Researcher: The target is a metalloregulator ArsR/SmtB family transcription factor from Actinomycetota, with this sequence: MANVGPYAIGGVTEQTQRIFAALSDPTRRAIFNHLTESGSATPTELADLYPISRQAVSKHLSLLGDAGLVTRTAQGRESIYTANPSGLDQVAVWMDQVDTAWTNRLQKLKRTVENT

The starting antibody Fv, numbered sequentially along each chain, is: VH: EVQLVESGGGLVQPGGSLRLSCAASGFTSNFRRAHWVRQAPGKGLEWVASIIEKYNKMYYADSVKGRFTISADTSKNTAYLQMNSLRAEDTAVYYCARDGYDEGIDAMAYWGQGTLVTVSS VL: DIQMTQSPSSLSASVGDRVTITCRASQSIDKFLAWYQQKPGKAPKLLIYSASLLPSGVPSRFSGSRSGTDFTLTISSLQPEDFATYYCQQDDIRPFTFGQGTKVEIK

Computed backbone of the complex, before any changes:
């Protein structure tokens, strides 16, 4: 699990670290993308779509749920999973922080060059 | 009443072709999965192929891959198995099966009566 | 491919007996195992899915259980209509594979 610590570029929360870990697996990322595009799916539907075992699908969904990226609603004997629309908010904050840090460094360099 | 009826079995020479049909009636919704399972005389059950209607995904056992093609016509509520390049070891009763999607059963809850395919010179 | 090994291959039992059939998977399949009953000249009939769940209409004398990769079908009190061949099947990953079958005969 990646640990970038609080002193990395822009700082990384524990929740952001969980999101990165959850999306590091290509299959798990494909499942998340499918849920954002299709709206919802059951574990059985995902196991039909991807060439992985049903137990692997359940584990992927559990890891996505632990990272706050999907939500689960009961439907009879199976659960319906949907992508959490705000699940990536912490990553978006981190990206803004990184972008701001680069902008500030470029502005400082510009001022140094101009005042010489 | 829910019913699956296979047809199209018969005697064929090695290298020949047959097309099996599985007509469904009495289901309240479209199928999710349809399967073909075969049983050689005096032997156990062997999964052959599945089709997932929603995703148009087809899966095959290695023993038939490249020779058999599963398909479906949802307007006729019918699944098909096109069998080409038939071999003696393909001799079996062929069953079609469906999951119990409406009951939340993700196993083969419904089976037809079977149709016999004999591959012999 | 996942191999499913049933034991015993056959057994003889009397009406009223408790019957136990075991199925072992060659690797983890979690709970994704089904049991089927087949009588001579007939199609298989689903008895158990997801290791332990009974479809509507299956008598409660049938039960399924799991311990790791070992799965058990139990008939608590055998009835005359239960003399048949029983198959397990894993449906965790394709290709779906069946055990070789267990024939339950009248003693």
């Amino acid at each position: 699990m990646a640990n970038v610590g609080p002193y990395a570029i822009g700082g990384v929360t524990e929740q952001t670290q969980r999101i990165f870990a959850a999306l590091s697996d290509p299959t798990r990322r494909a499942i998340f993308n499918h849920l954002t595009e299709s709206g919802s799916a059951t574990p059985t539907e995902l196991a039909d779509l991807y060439p992985i075992s049903r137990q692997a699908v359940s584990k992927h969904l559990s890891l996505l749920g632990d990272a706050g990226l999907v939500t689960r609603t009961a439907q009879g004997r199976e659960s319906i999973y949907t992508a959490n629309p705000s699940g990536l908010d912490q990553v978006a904050v981190w990206m803004d922080q990184v972008d701001t840090a680069w902008t500030n460094r470029l502005q400082k360099l510009k001022r140094t060059v101009e005042n010489t | 009443e829910v019913q699956l009826v296979e047809s199209g079995g018969g005697l064929v020479q090695p290298g020949g072709s047959l097309r099996l049909s599985c007509a469904a009636s009495g289901f309240t919704s479209n199928f999710r999965r349809a399967h073909w399972v075969r049983q050689a005389p005096g032997k156990g059950l062997e999964w052959v192929a599945s089709i997932i209607e929603k995703y148009n995904k087809m899966y095959y056992a290695d023993s038939v891959k490249g020779r058999f093609t599963i398909s479906a016509d949802t307007s006729k509520n019918t699944a098909y198995l096109q069998m080409n390049s038939l071999r003696a070891e393909d001799t079996a009763v062929y069953y079609c099966a469906r999951d119990g999607y409406d009951e939340g059963i993700d196993a083969m809850a419904y089976w037809g009566q079977g149709t016999l395919v004999t591959v012999s010179s | 491919d996942i191999q499913m090994t049933q034991s015993p291959s056959s057994l003889s039992a009397s009406v009223g007996d408790r019957v136990t059939i075991t199925c072992r998977a060659s690797q983890s399949i979690d709970k994704f195992l089904a049991w089927y009953q087949q009588k001579p000249g007939k199609a298989p009939k689903l008895l158990i899915y997801s290791a332990s769940l009974l479809p509507s209409g299956v008598p409660s004398r049938f039960s399924g259980s799991r311990s790791g990769t070992d799965f058990t079908l139990t008939i608590s009190s055998l009835q005359p209509e239960d003399f048949a061949t029983y198959y397990c099947q894993q449906d965790d990953i394709r290709p779906f594979t069946f055990g070789q079958g267990t024939k339950v005969e009248i003693k």

Modeller: Every structure and binding effect we discuss is predicted by computation, not measured.

Researcher: What happens with heavy Lys54Ser and light Asp92Asn together?

Modeller: Predicted affinity is lower, so the starting design remains the template, the best design so far and the basis for each new mutant. Heavy Lys54, in CDR-H2, forms a salt bridge with target Glu45, whereas serine finds no lasting partner. In CDR-L3, light Asn92 keeps the hydrogen bonds to the backbone of target Arg54 and Gln55 but loses its hold on the Gln55 side chain. Either edit could be responsible.

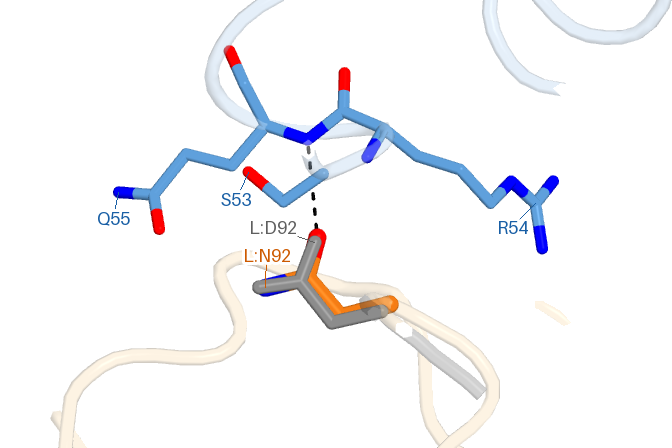
Light Asp92Asn, with the old side chain gray, the new one orange, and target Ser53, Arg54 and Gln55 blue. Dashes in these pictures mark polar contacts in a single prediction; the text counts only contacts that most of the models share.

Researcher: And light Ser28His, in CDR-L1?

Modeller: The predicted effect is negative. Histidine keeps serine's hydrogen bonds to target Gln55 and also rests against it, while light Asp30 loses its packing there. The larger ring may simply displace a useful neighbour.

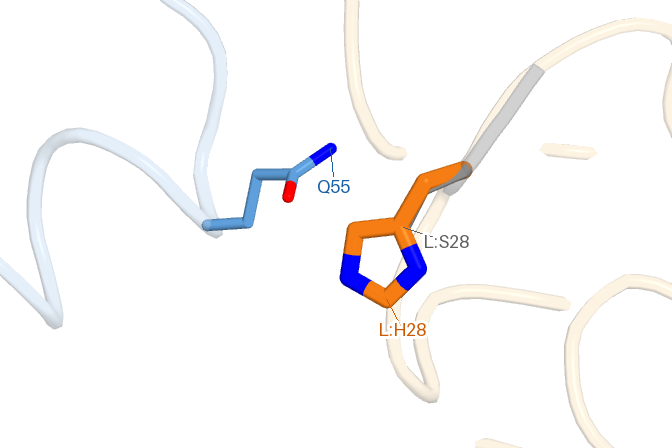
Light Ser28His beside target Gln55.

Researcher: How does the framework edit light Tyr49Trp fare?

Modeller: It is predicted to be tolerated, with no clear gain, so the template stays. Tyrosine lies against target Arg77 and hydrogen-bonds to it; tryptophan makes no consistent contact. Meanwhile heavy Asp106, in CDR-H3, gains packing with target Thr44 and is no longer near the like charge of target Glu78. Either the tyrosine's contacts matter little or these shifts offset their loss.

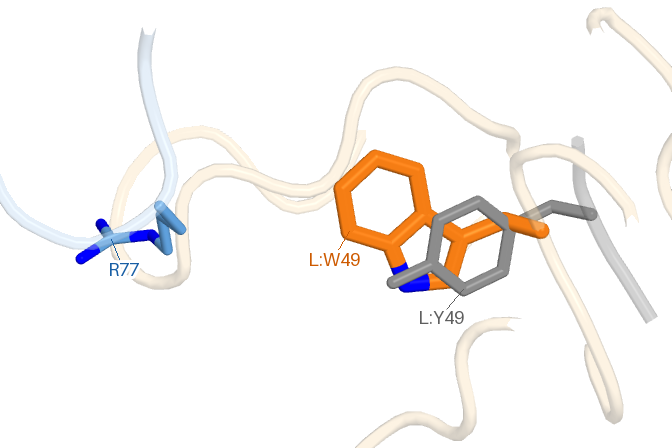
Light Tyr49Trp with target Arg77.

Researcher: What about light Phe32Gln?

Modeller: That is predicted to be severely damaging. The CDR-L1 phenylalanine lies against target Arg54 and Gln55, and with glutamine the binding arrangement is too uncertain to describe. A flexible polar side chain probably cannot replace the broad, flat surface of the ring.

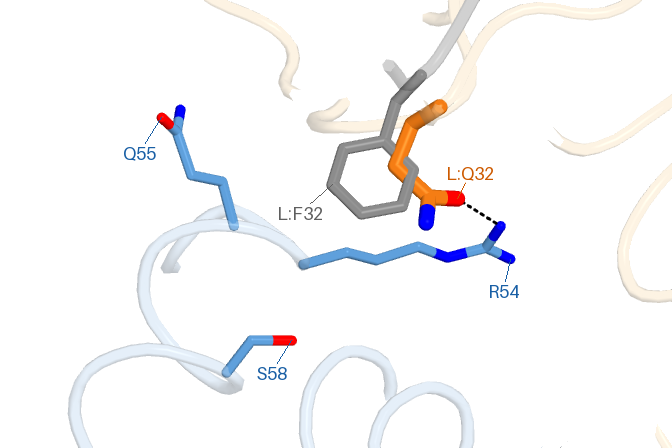
Light Phe32Gln with target Arg54, Gln55 and Ser58.

Researcher: What does heavy Arg33Tyr do in CDR-H1?

Modeller: It is predicted to destabilize the complex. Arginine packs against target Asp48 and forms a salt bridge with it. The mutant cannot be placed reliably on the target, but a neutral tyrosine cannot supply that charge pairing, which is the likely cost.

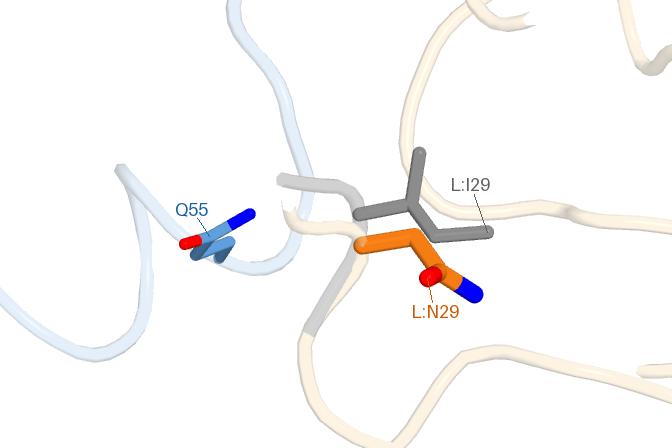
Light Ile29Asn beside target Gln55.

Researcher: Before taking that heavy-chain edit further, what about the mutant that precedes it, light Ile29Asn?

Modeller: It scores below the template. Both side chains only graze target Gln55, so the contacts do not explain the result.

Researcher: Is either light Ile29Asn or heavy Arg33Tyr carried forward?

Modeller: Neither is; the template keeps light Ile29 and heavy Arg33.

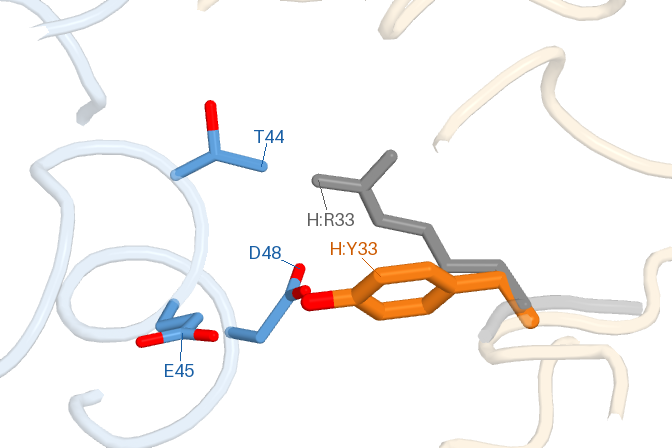
Heavy Arg33Tyr laid onto the template's pose, with target Thr44, Glu45 and Asp48.

Researcher: What comes of pairing heavy Ile52Ser with light Tyr49Phe?

Modeller: The pair is predicted to be advantageous, and both edits enter the template. Heavy Ser52 packs against target Asp48 as isoleucine does, and light Phe49 stays against target Arg77 without tyrosine's hydrogen bond. Elsewhere, heavy Arg32 gains a salt bridge with target Glu78 and heavy Lys54 bonds to the backbone of target Ser40, although heavy Arg33 comes near the like charge of target Arg54. A smaller heavy residue 52 may let the loops settle differently, but neither edit can be credited alone.

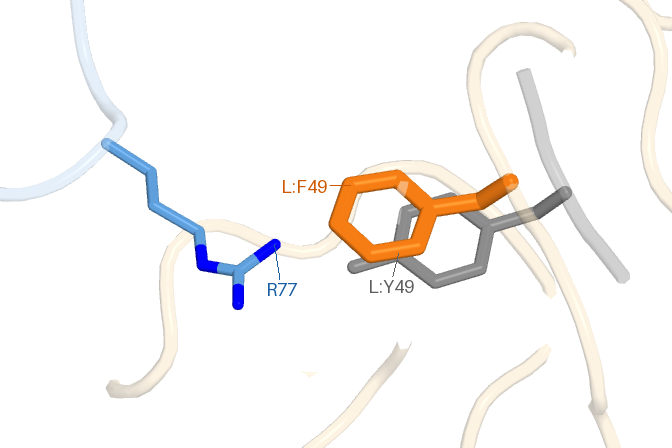
Light Tyr49Phe with target Arg77.

Researcher: And heavy Lys54Trp with light Ile93Lys?

Modeller: Predicted affinity is much lower. Tryptophan still touches target Glu45 but gives up the salt bridge to it and the bond to the target Ser40 backbone. Heavy Arg32 also loses its bridge to target Glu78. Light Lys93 meets target Ser53 just as isoleucine does. The visible losses point toward the heavy edit, though the light one may contribute.

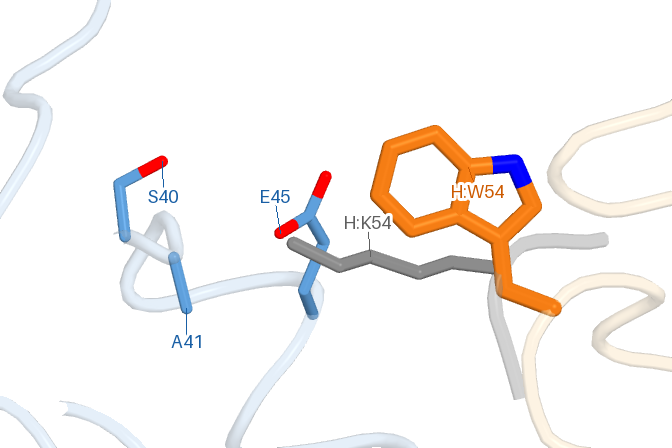
Heavy Lys54Trp with target Ser40, Ala41 and Glu45.

Researcher: How does heavy Tyr59Arg compare?

Modeller: It is predicted to stabilize the complex and joins the template. This CDR-H2 tyrosine hydrogen-bonds to the backbone of target Asp48, while arginine reaches the backbone of both Asp48 and Leu49. Its long side chain, tipped with hydrogen-bond donors, seems well suited to neighbouring carbonyl oxygens. Light Ile93 also gains packing against target Ile52.

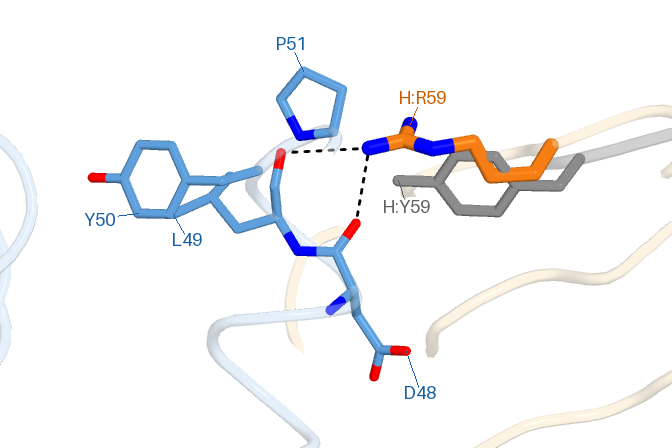
Heavy Tyr59Arg with target Asp48, Leu49, Tyr50 and Pro51.

Researcher: What about light Asp91Ile, in CDR-L3?

Modeller: The predicted effect is strongly negative. Aspartate holds target Arg54 through a salt bridge and a hydrogen bond from its own backbone; isoleucine hardly reaches it. Heavy-chain contacts with target Thr44 and Leu49 slip too. Pairing with that arginine may help seat both chains.

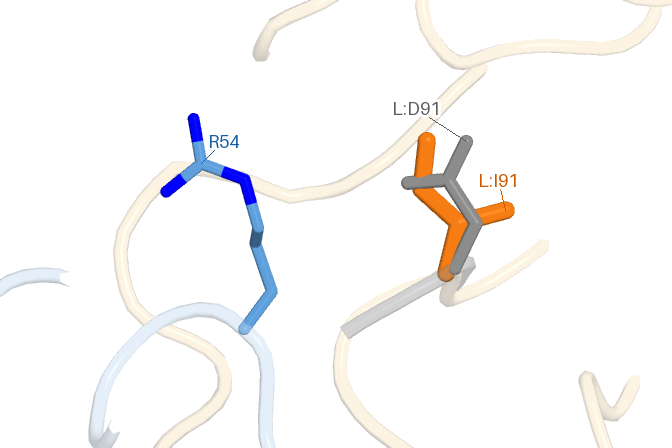
Light Asp91Ile beside target Arg54.

Researcher: And light Asp91Tyr combined with light Ile93Asn?

Modeller: This mutant scores below the template. Tyrosine also only brushes target Arg54, and light Asn93 keeps contact with target Ser53 but not Ile52. Heavy Ser52 gains a hydrogen bond to target Asp48, yet heavy Arg32 loses its bridges to target Glu45 and Glu78. The result fits a preference for an acid at light 91, although the edits are not separated.

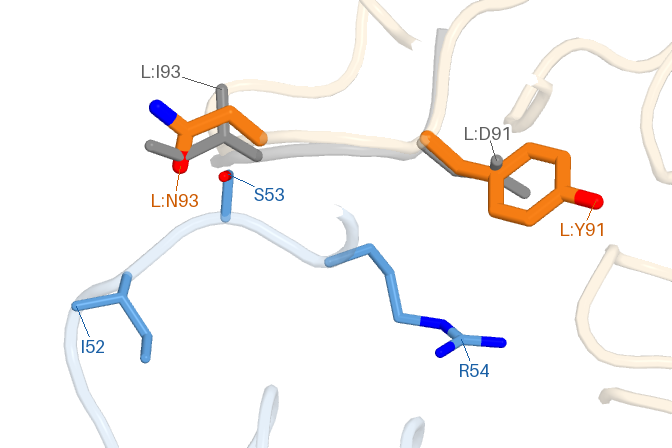
Light Asp91Tyr and Ile93Asn with target Ile52, Ser53 and Arg54.

Researcher: What do heavy Ser52Tyr and light Phe32Tyr do together?

Modeller: They are predicted to destabilize the complex greatly. Both positions keep their packing partners, and light Tyr32 adds a hydrogen bond to target Ser58. However, heavy Arg32 parts from target Glu78, heavy Lys54 loses its bond to target Ser40, and heavy Asp106 stops packing against target Thr44. Bulk at heavy 52 may push the heavy loops out of place, but the light edit cannot be ruled out.

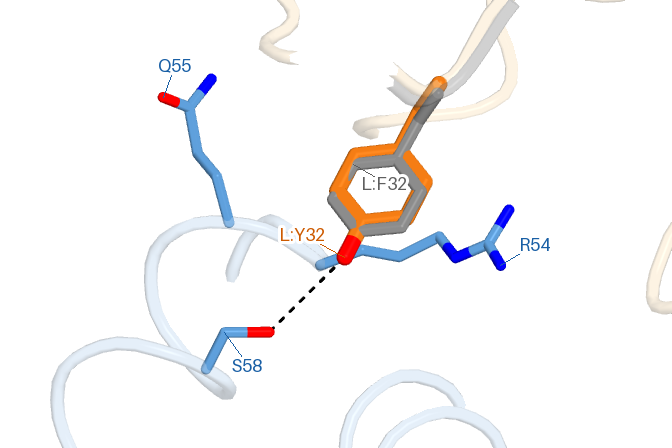
Light Phe32Tyr with target Arg54, Gln55 and Ser58.

Researcher: What happens with heavy Tyr55Phe?

Modeller: Predicted affinity is far lower. The CDR-H2 ring still sits against target His34, Glu45 and Leu49, but without the hydroxyl it cannot hydrogen-bond to His34. The bridge from heavy Arg32 to target Glu45 and the packing of light Ile93 against target Ile52 also disappear. The hydroxyl appears to help position more than its own ring.

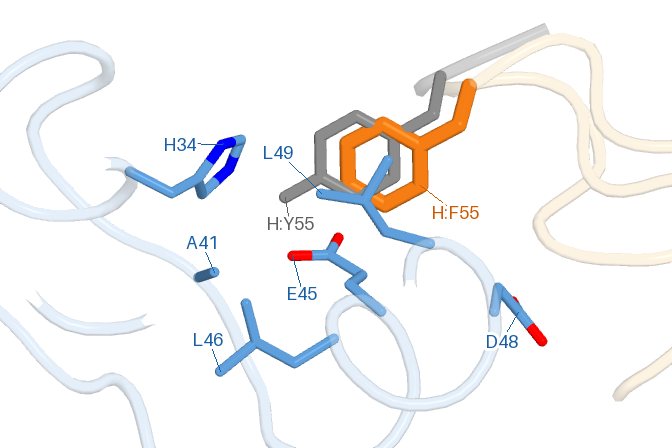
Heavy Tyr55Phe with target residues including His34, Glu45 and Leu49.

Researcher: And nearby, heavy Lys57Asn?

Modeller: It is predicted to be damaging. Lysine only skims target Asp48 and Leu49, whereas asparagine bonds to the backbone of both and packs against Leu49, so the contacts do not account for the outcome. Losing a positive charge near this acidic patch may matter, as may the lost packing of heavy Arg33 against target Thr44.

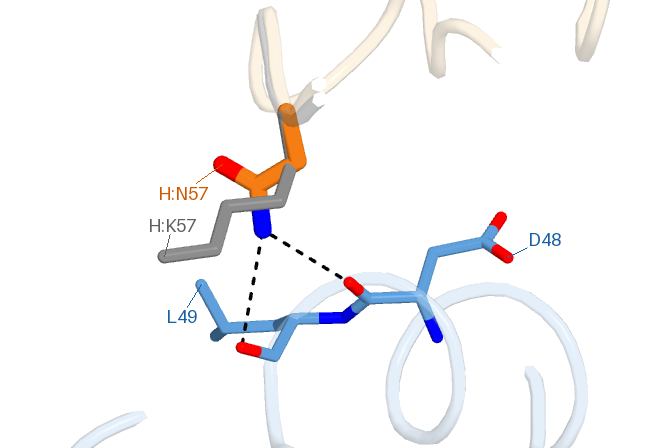
Heavy Lys57Asn with target Asp48 and Leu49.

Researcher: How does light Asp92Gly fare?

Modeller: It scores far below the template. Glycine keeps the backbone-to-backbone bond with target Arg54 but loses everything the aspartate side chain does at target Arg54 and Gln55. Light Ser28 loses its backbone bond to target Gln55, and light Arg94 trades its salt bridge with target Asp48 for a bond to the target Tyr50 backbone. Glycine's flexibility may also loosen the loop.

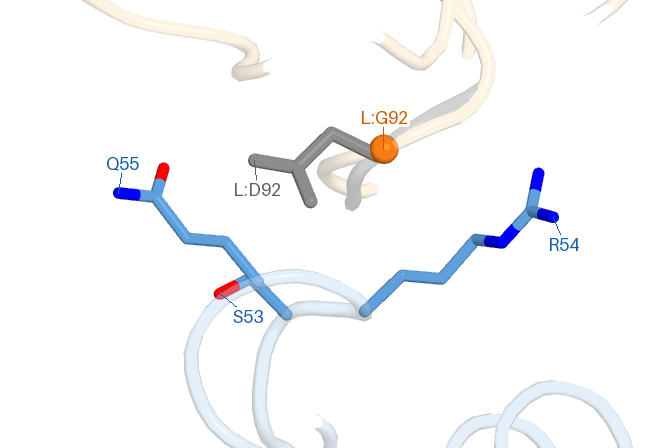
Light Asp92Gly with target Ser53, Arg54 and Gln55.

Researcher: What about heavy Arg33Asp with heavy Ser52Phe?

Modeller: The pair is predicted to be highly damaging. In the template both residues touch target Asp48, with arginine forming a salt bridge; the mutant has no dependable placement from which to read contacts. An acid facing an acid, with a bulky ring alongside, plausibly combines repulsion with crowding.

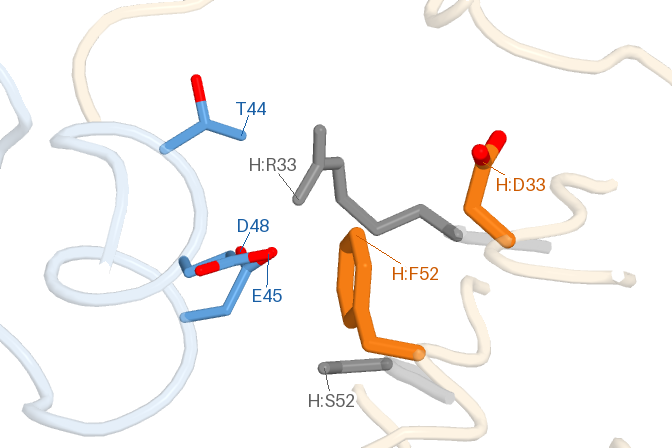
Heavy Arg33Asp and Ser52Phe with target Thr44, Glu45 and Asp48.

Researcher: And light Ile29His?

Modeller: Its predicted effect is strongly negative. Like isoleucine, histidine scarcely meets target Gln55, but light Ser28 and Asp92 both lose hydrogen bonds to that residue. Since asparagine here also scores below its template, light Ile29 probably supports the shape of CDR-L1 from within.

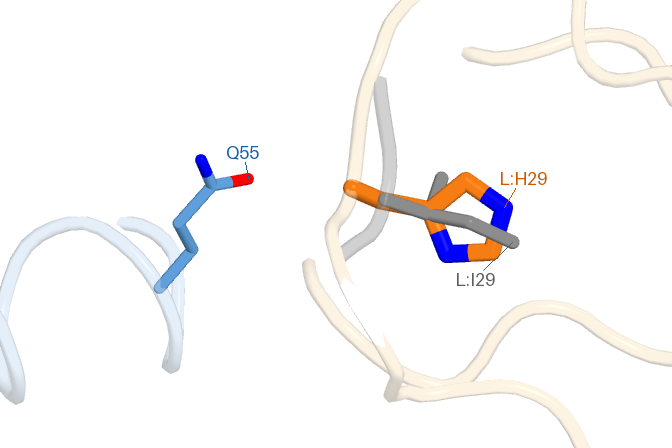
Light Ile29His beside target Gln55.

Researcher: Which design comes out best overall?

Modeller: The one carrying heavy Ile52Ser, heavy Tyr59Arg and light Tyr49Phe. Its predicted affinity is far higher than the starting design's, and its interface is modelled with confidence. Its sequence is: VH: EVQLVESGGGLVQPGGSLRLSCAASGFTSNFRRAHWVRQAPGKGLEWVASISEKYNKMRYADSVKGRFTISADTSKNTAYLQMNSLRAEDTAVYYCARDGYDEGIDAMAYWGQGTLVTVSS VL: DIQMTQSPSSLSASVGDRVTITCRASQSIDKFLAWYQQKPGKAPKLLIFSASLLPSGVPSRFSGSRSGTDFTLTISSLQPEDFATYYCQQDDIRPFTFGQGTKVEIK

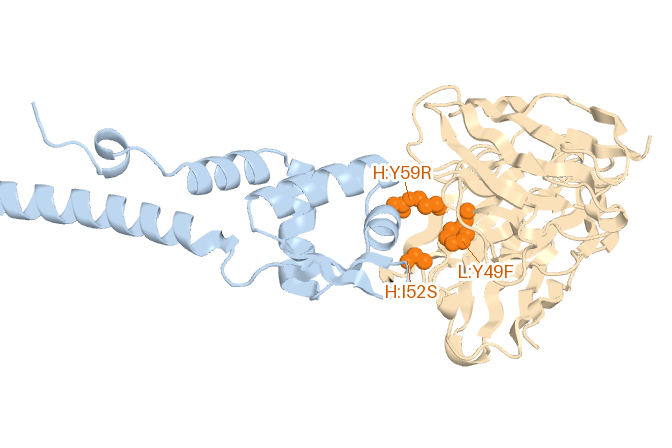
The whole final complex, with the target pale blue, the binder pale orange and the side chains that differ from the start as orange spheres.

Researcher: So what does this target want from a binder?

Modeller: The predictions favor positive side chains facing the acidic patch around target Glu45 and Asp48, supplied here by heavy Arg32, Arg33 and Lys54 and light Arg94, with heavy Lys57 nearby. They also favor arginine at heavy 59 for the target backbone, and tyrosine at heavy 55, whose hydroxyl reaches target His34. Around target Arg54 and Gln55, they prefer aspartates at light 91 and 92, phenylalanine at light 32, and a small serine at light 28 beside the hydrophobic light Ile29.

Serine at heavy 52 and isoleucine at light 93 look suitable, though only paired edits support them, and light 49 accepts different aromatic rings. The predictions argue against removing the salt bridges, placing large rings at heavy 52, or assuming that an added hydrogen bond helps when neighbouring contacts are lost.